# Nanobody design against PqqD

The target is coenzyme PQQ synthesis protein D (PqqD) from Beggiatoa.

Target sequence: MTYPNYPKQIAVLSQQIDQEVVLHDPRTGKVYMLNPTASLIWSLCDGAHSTMDIVDTLQAQFRQTPDSLLITVEKTIAELTEYGLIQSAI

Starting nanobody, numbered sequentially along the chain: EVQLVESGGGLVQPGGSLRLSCAASGRTSGISAMGWFRQAPGKGRELVASIDYSDGSTYYPDSVEGRFTISRDNAKRMVYLQMNSLRAEDTAVYYCAAKTDGLFISVWGYWGQGTQVTVSS

Folding the sequences together gives this model.
């Protein structure tokens, strides 16, 4: 699985429901529900944060060690990328 | 691969009721929830009800809470949406959808073709 070093969202319609986000991909018609962890990570996929920048930004909100949180961030971005929700690298 | 077919849409007066049905066929293993979405002209699809297969819990947004009820009949492989106290703003195409789960992201990846509901006097 490959993804950009600075992941950036595609253009989607989004809706916040409690701590989760619902994404509507207009290209495929599919709808994705991001759990609270994925919602936070998604919000930082703006093309200006590396995976470590995302870890640093979120660290205060998670009890995980930085190394464990990095794994979580990487797995989440990999799922987003697999579904085509992250822009290809520039 | 699952196939979903909606029925029960139609024209109804404000304050009326309508019951939508969704028949599921094909491979249903791996489905974690069923839901109803609606799409008004020029708008995106809005989730209006869901039912989780693991514990039977339901979800409704504030716009339909207390008026809409989702239910299922596993023996018949059917999911229903009871819509009461209908308003003009409920006018939309209603879609049945099936959800599968990943580790962090769930996907509403299976959809019916939709059934039109029109609330007008």
């Amino acid at each position: 699985m490959t993804y950009p070093n600075y992941p950036k969202q595609i253009a989607v319609l989004s809706q916040q429901i409690d701590q989760e986000v619902v994404l509507h991909d207009p290209r495929t018609g599919k709808v994705y529900m991001l759990n609270p962890t994925a919602s936070l990570i998604w919000s930082l996929c703006d093309g200006a944060h590396s995976t470590m920048d995302i870890v640093d930004t979120l660290q205060a909100q998670f009890r995980q060690t930085p190394d464990s949180l990095l794994i979580t961030v990487e797995k989440t971005i990999a799922e987003l990328t697999e579904y085509g929700l992250i822009q290809s690298a520039i | 691969e699952v196939q979903l077919v909606e029925s029960g849409g139609g024209l109804v007066q404000p304050g009326g009721s309508l019951r939508l049905s969704c028949a599921a066929s094909g491979r249903t293993s791996g489905i974690s929830a069923m839901g109803w979405f609606r799409q008004a002209p020029g708008k995106g699809r809005e989730l209006v009800a869901s039912i989780d297969y693991s514990d039977g819990s339901t979800y409704y947004p504030d716009s339909v809470e207390g008026r809409f009820t989702i239910s299922r009949d596993n023996a018949k492989r059917m999911v229903y949406l009871q819509m009461n106290s209908l308003r003009a703003e409920d006018t939309a195409v209603y879609y049945c959808a099936a959800k599968t789960d990943g580790l962090f992201i769930s996907v509403w990846g299976y959809w019916g073709q939709g059934t039109q509901v029109t609330v007008s006097s």

Every structure and binding effect described here is a computer prediction, not a measurement.

## The CDR3 strand

The first mutant, I105W, underperforms the starting design by a wide margin in silico. In the binder's CDR3, I105 sits among target residues Y32, L34, E79, L80 and Y83 and makes a backbone hydrogen bond with E79. With tryptophan there, no reliable complex is predicted, probably because the indole is too large for this mostly hydrophobic pocket.

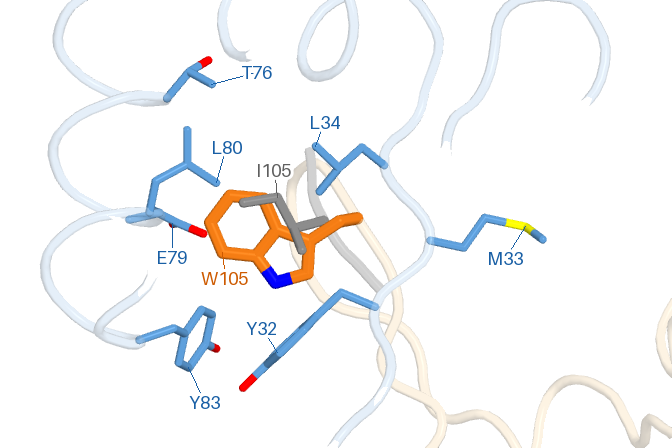
I105W, with the old side chain in gray, the new one in orange, and target residues including Y32, L34, L80 and Y83 in blue. Dashes in these pictures mark polar contacts in a single prediction; the text follows the consensus of the predictions, so the two can differ.

Next door, S106T also underperforms badly. The binder's S106 pairs backbone to backbone with M33 on a target strand, and the mutant has no dependable binding mode. Threonine adds only a methyl group, so the site may be sensitive to branching close to the backbone.

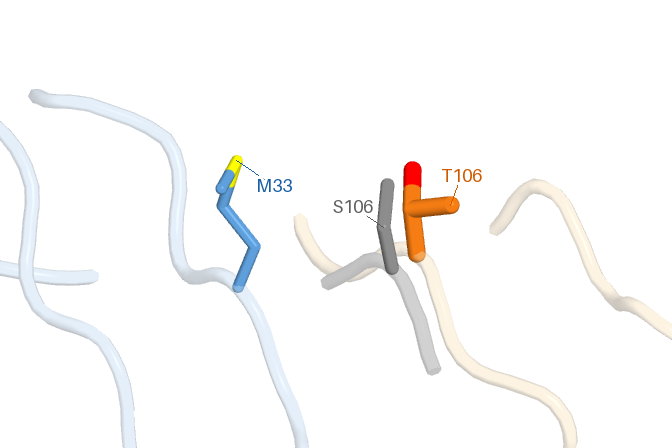
S106T beside target M33.

W108Q underperforms heavily in silico. W108 continues the strand pairing, bonding to the backbone of target V31 while its ring rests against that residue. Glutamine leaves the placement of the binder uncertain, which suggests that V31 needs a nonpolar surface over it.

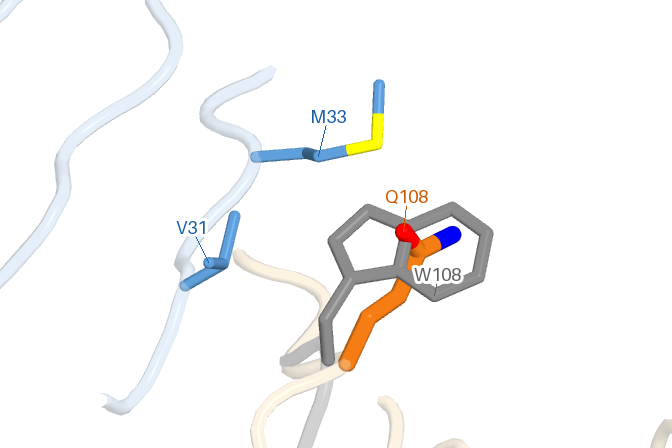
W108Q with target V31 and M33.

S106R performs about level with the starting design, which is still the incumbent. Arginine keeps the backbone bond to target M33, lies against its side chain and forms a salt bridge with E20, while the binder's framework F37 loses touch with V31. The gains and the loss may cancel. A long, flexible side chain evidently fits here, so size alone is unlikely to explain the threonine result.

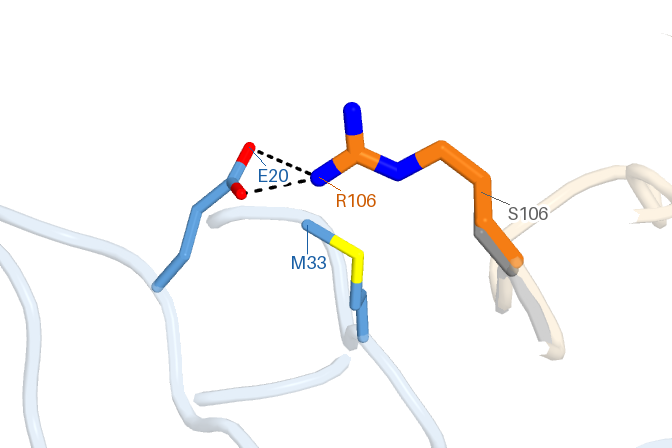
S106R with target E20 and M33.

I105V outperforms in silico and becomes the incumbent. Valine retains isoleucine's pocket partners and the backbone bond with target E79. Elsewhere, binder F104 gains contact with T37 and binder W108 with M33. Removing a methyl group plausibly lets the loop settle more closely onto the target.

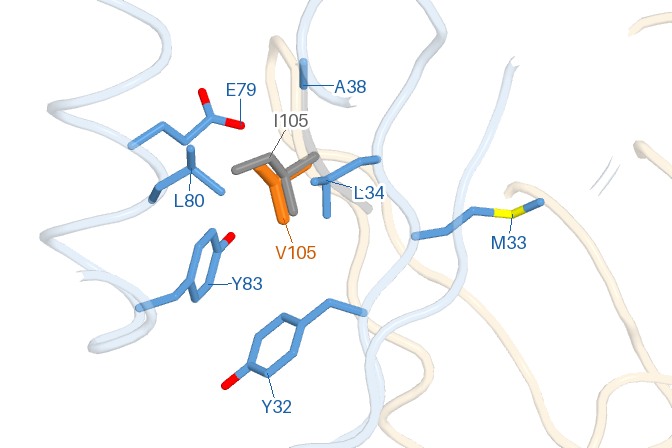
I105V among target Y32, L34, E79, L80 and Y83.

## CDR3 along the helical face and strand edge

The combination of G102F, V105L and V107G underperforms the incumbent severely. Binder G102 only grazes target E79, V105 fills the pocket, and V107 leans on Y32 and Y83. The mutant yields no trustworthy complex. Crowding of the pocket and loss of the V107 side chain are both plausible causes, but the swaps cannot be separated.

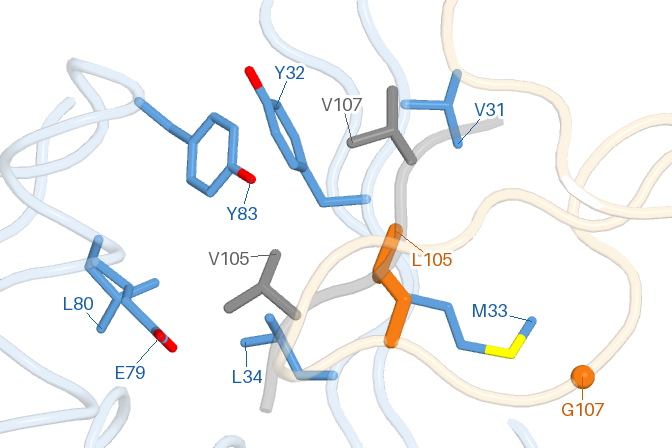
V105L and V107G near target Y32, L34, L80 and Y83.

Together, L103I, F104L and S106N underperform by a large margin in silico. In the incumbent, L103 and F104 make backbone hydrogen bonds with target E79. F104 also pairs with the N35 backbone and spreads over helical residues T37, T72, K75, T76 and E79, while S106 pairs with M33. The mutant cannot be placed with confidence, and no single swap can be blamed.

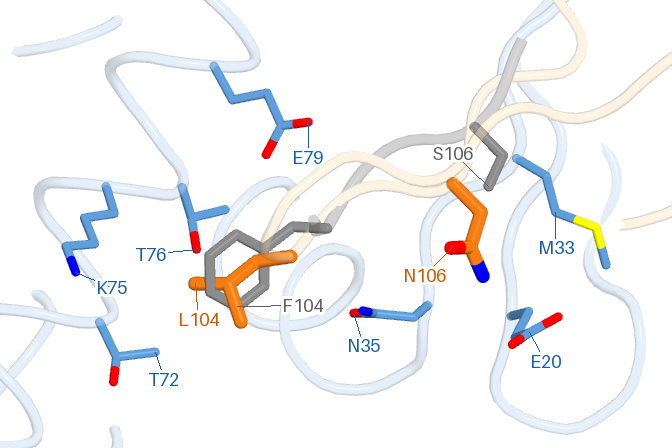
F104L and S106N with target M33, N35, T72, K75, T76 and E79.

A mutant carrying G102I, L103D and V107S likewise underperforms sharply, with no settled binding mode. It adds bulk and a negative charge near target E79, and puts a small polar group where valine met Y32 and Y83. Charge repulsion or lost hydrophobic contact could each contribute.

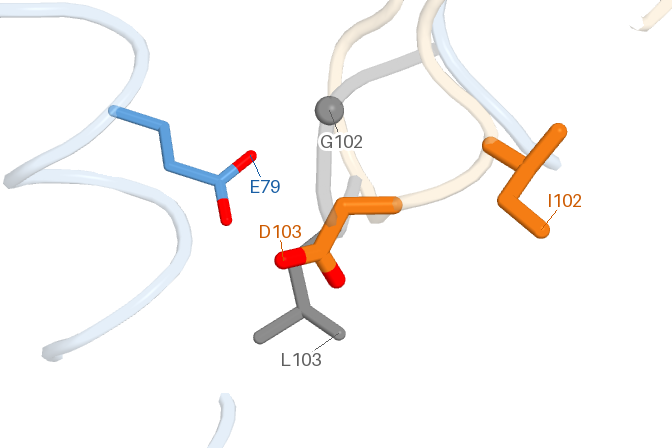
L103D and G102I near target E79.

W108Y outperforms by a wide margin in silico and is carried forward. Tyrosine preserves both the backbone pairing and the side-chain contact with target V31, but gives up tryptophan's contact with M33. The contacts do not explain so large a gain, though a smaller aromatic ring may fit this edge more comfortably.

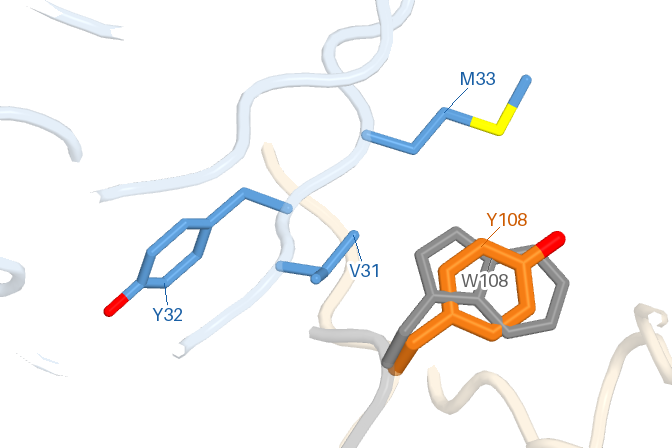
W108Y with target V31, Y32 and M33.

L103P outperforms the incumbent and replaces it. Leucine's backbone hydrogen bond with target E79 gives way to one with N35, and the proline ring rests against E79. Because proline restricts the backbone, it may hold CDR3 in a shape suited to this surface.

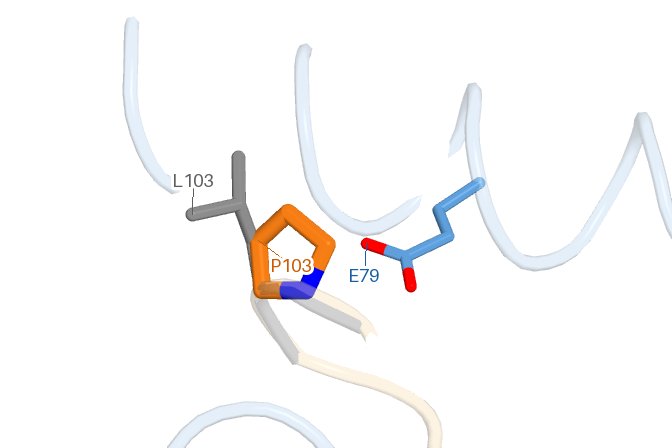
L103P beside target E79.

## Strand pairing and the framework contacts

With Y108R, the design underperforms greatly in silico. Arginine retains the backbone bond to target V31 but loses the side-chain contact, and the binder shifts. In its framework, F37 comes away from V31, and R45 and L47 lose their backbone hydrogen bonds with target H24 and Q15, respectively. As with glutamine, a polar side chain seems a poor substitute for the ring.

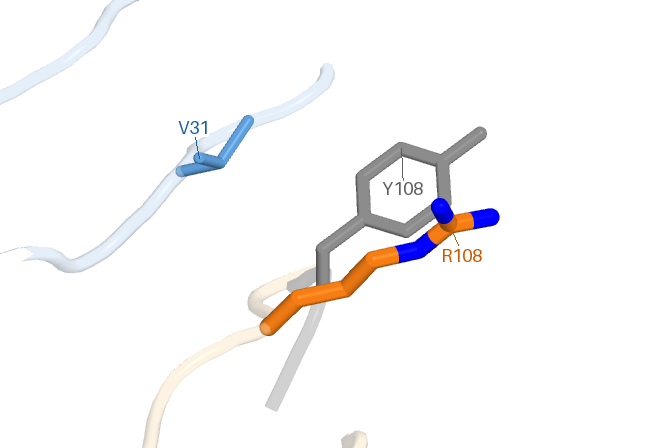
Y108R beside target V31.

S106V underperforms by a large margin. The backbone pairing with target M33 disappears, and valine instead meets Y32 and Y83 in a displaced binding mode. Binder F37 moves from V31 to M33, R45 trades its bond with H24 for one with Q15, and L47 loses its bond with Q15. Valine and threonine both branch at the beta carbon, unlike serine and arginine, so that branch is the likely liability.

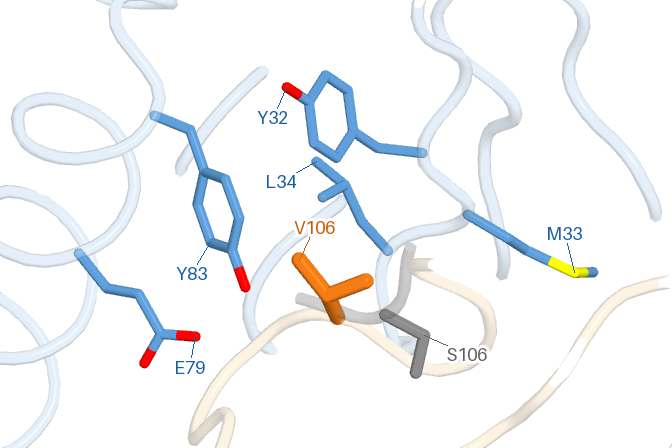
S106V with target Y32, M33 and Y83.

## CDR2 and the length of CDR3

The mutant combining K99R, F104M and V107A underperforms in silico. At the base of CDR3, arginine touches target M33 as lysine did, and alanine at 107 still reaches Y32 and Y83. Methionine keeps the N35 pairing and lies against T37, T76 and E79, but lacks phenylalanine's T72 contact and backbone bond with E79. Binder L47 gains contact with I17. A poorer fit on the helical face may be responsible, although F104M is not isolated.

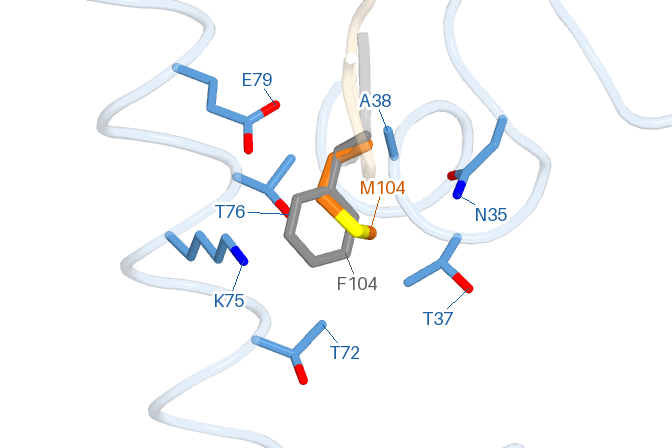
F104M with target N35, T37, T72, T76 and E79.

Y53S, Y59E and K99R together outperform the incumbent, and all are carried forward. In CDR2, position 53 has no consistent target contact before or after, while Y59E exchanges contact with target I17 for a negative charge near the acidic D18 and E20. R99 remains against M33, and binder L47 again picks up I17. That pairing of like charges would normally be unfavorable, so the contacts give no clear reason for the gain, and no one swap earns the credit.

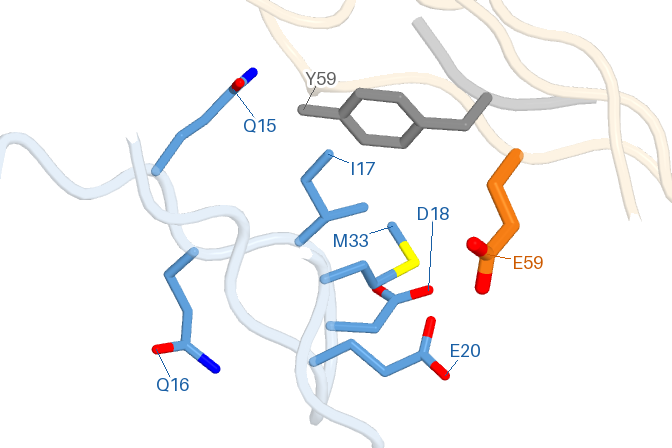
Y59E near target I17, D18 and E20.

On its own, F104L underperforms steeply in silico. Leucine still touches target K75 and T76 and keeps the backbone bond with E79, but loses T37, T72 and the N35 pairing. The damage spreads along the binder: P103 loses its bond with N35 and V105 its contact with L80, against a new contact between R45 and target H24. The broad phenyl ring appears to seat the neighboring residues as well as itself.

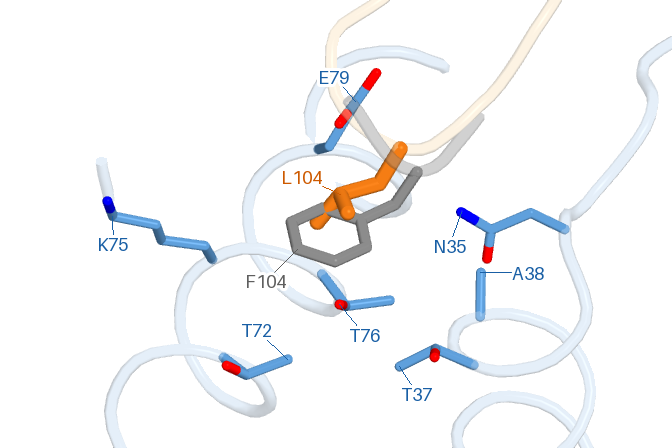
F104L with target N35, T37, T72, K75 and T76.

Combining G102N, V105W and V107Y gives a mutant that underperforms drastically and has no reliable predicted complex. The swaps enlarge the glycine near target E79 and both valines that meet Y32 and Y83. Overfilling the pocket would agree with I105W, though the other swaps may add to the loss.

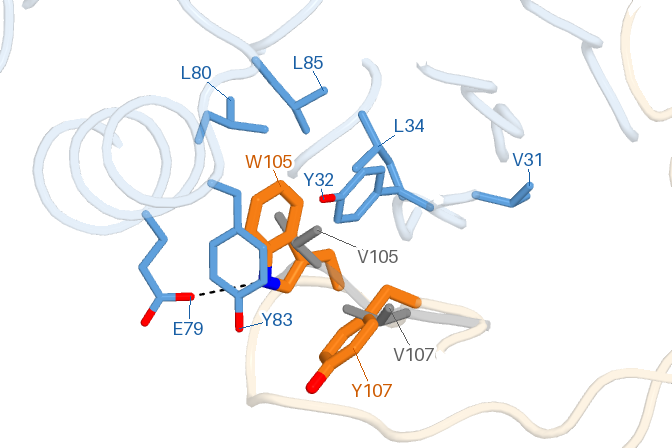
V105W and V107Y with target Y32, L34, L80 and Y83.

G102L, F104L and Y108P, made together, underperform by a wide margin in silico, again without a credible binding mode. F104L is already costly alone. Proline at 108 also removes the ring over target V31 and the backbone NH available for strand pairing, while the effect of leucine near E79 remains unknown.

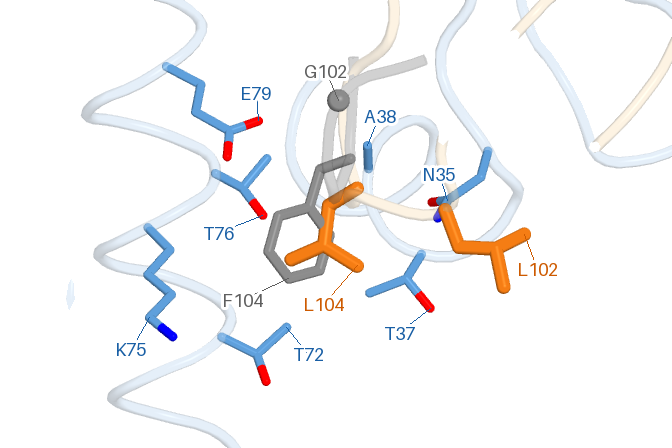
F104L and G102L with target N35, T72, K75, T76 and E79.

Y108F performs on a par with the incumbent and is not adopted. Phenylalanine keeps the backbone bond and side-chain contact with target V31 and also reaches M33. The tyrosine hydroxyl therefore seems dispensable, with the six-membered ring doing the work.

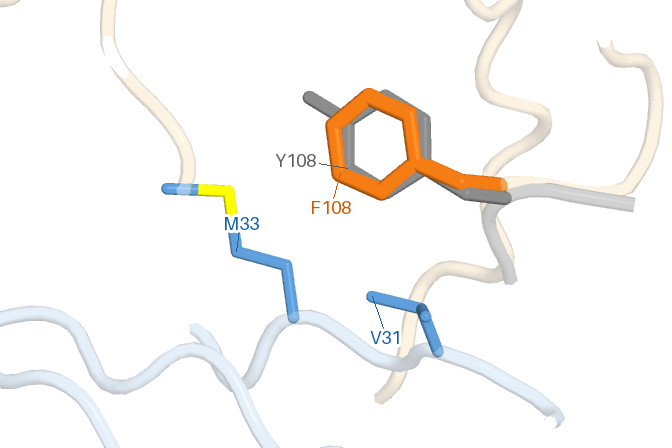
Y108F with target V31 and M33.

## What PqqD wants from a binder

The best design overall carries Y53S, Y59E, K99R, L103P, I105V and W108Y. It far outperforms the starting nanobody in silico, and its interface is predicted with confidence.

Final sequence: EVQLVESGGGLVQPGGSLRLSCAASGRTSGISAMGWFRQAPGKGRELVASIDSSDGSTEYPDSVEGRFTISRDNAKRMVYLQMNSLRAEDTAVYYCAARTDGPFVSVYGYWGQGTQVTVSS

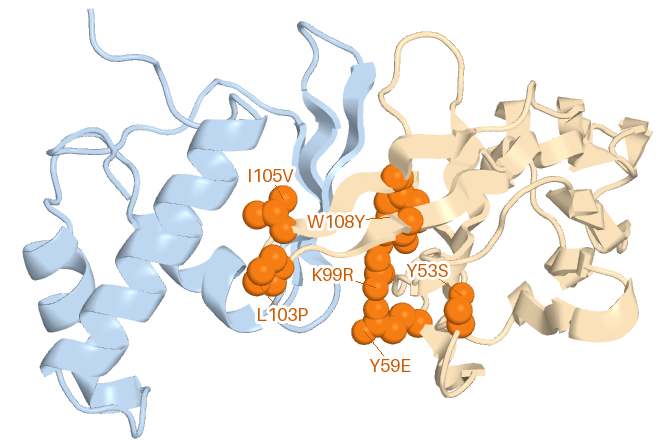
The final complex, with the target in pale blue, the binder in pale orange and side chains that differ from the start as orange spheres.

The predictions favor a CDR3 that runs along the target's strand edge, with binder positions 104, 106 and 108 pairing with the backbones of N35, M33 and V31. Framework F37 and W111 help cover V31, and L47 meets Q15, I17 and V22.

Within CDR3, they favor proline at 103, phenylalanine at 104 across the helical face, and a compact valine at 105 in the pocket lined by target Y32, L34, L80 and Y83. Position 106 accepts serine or arginine, and 108 does best with tyrosine or phenylalanine. G102 and V107 are sensible to keep, though they change only in combinations, all of which underperform. S53, E59 and R99 are supported only as a set.

The swaps to avoid, by these predictions, are leucine at 104, tryptophan at 105, beta-branched residues at 106, and glutamine or arginine at 108. Added contacts do not guarantee better predicted binding, whereas every design that outperforms preserves the strand pairing.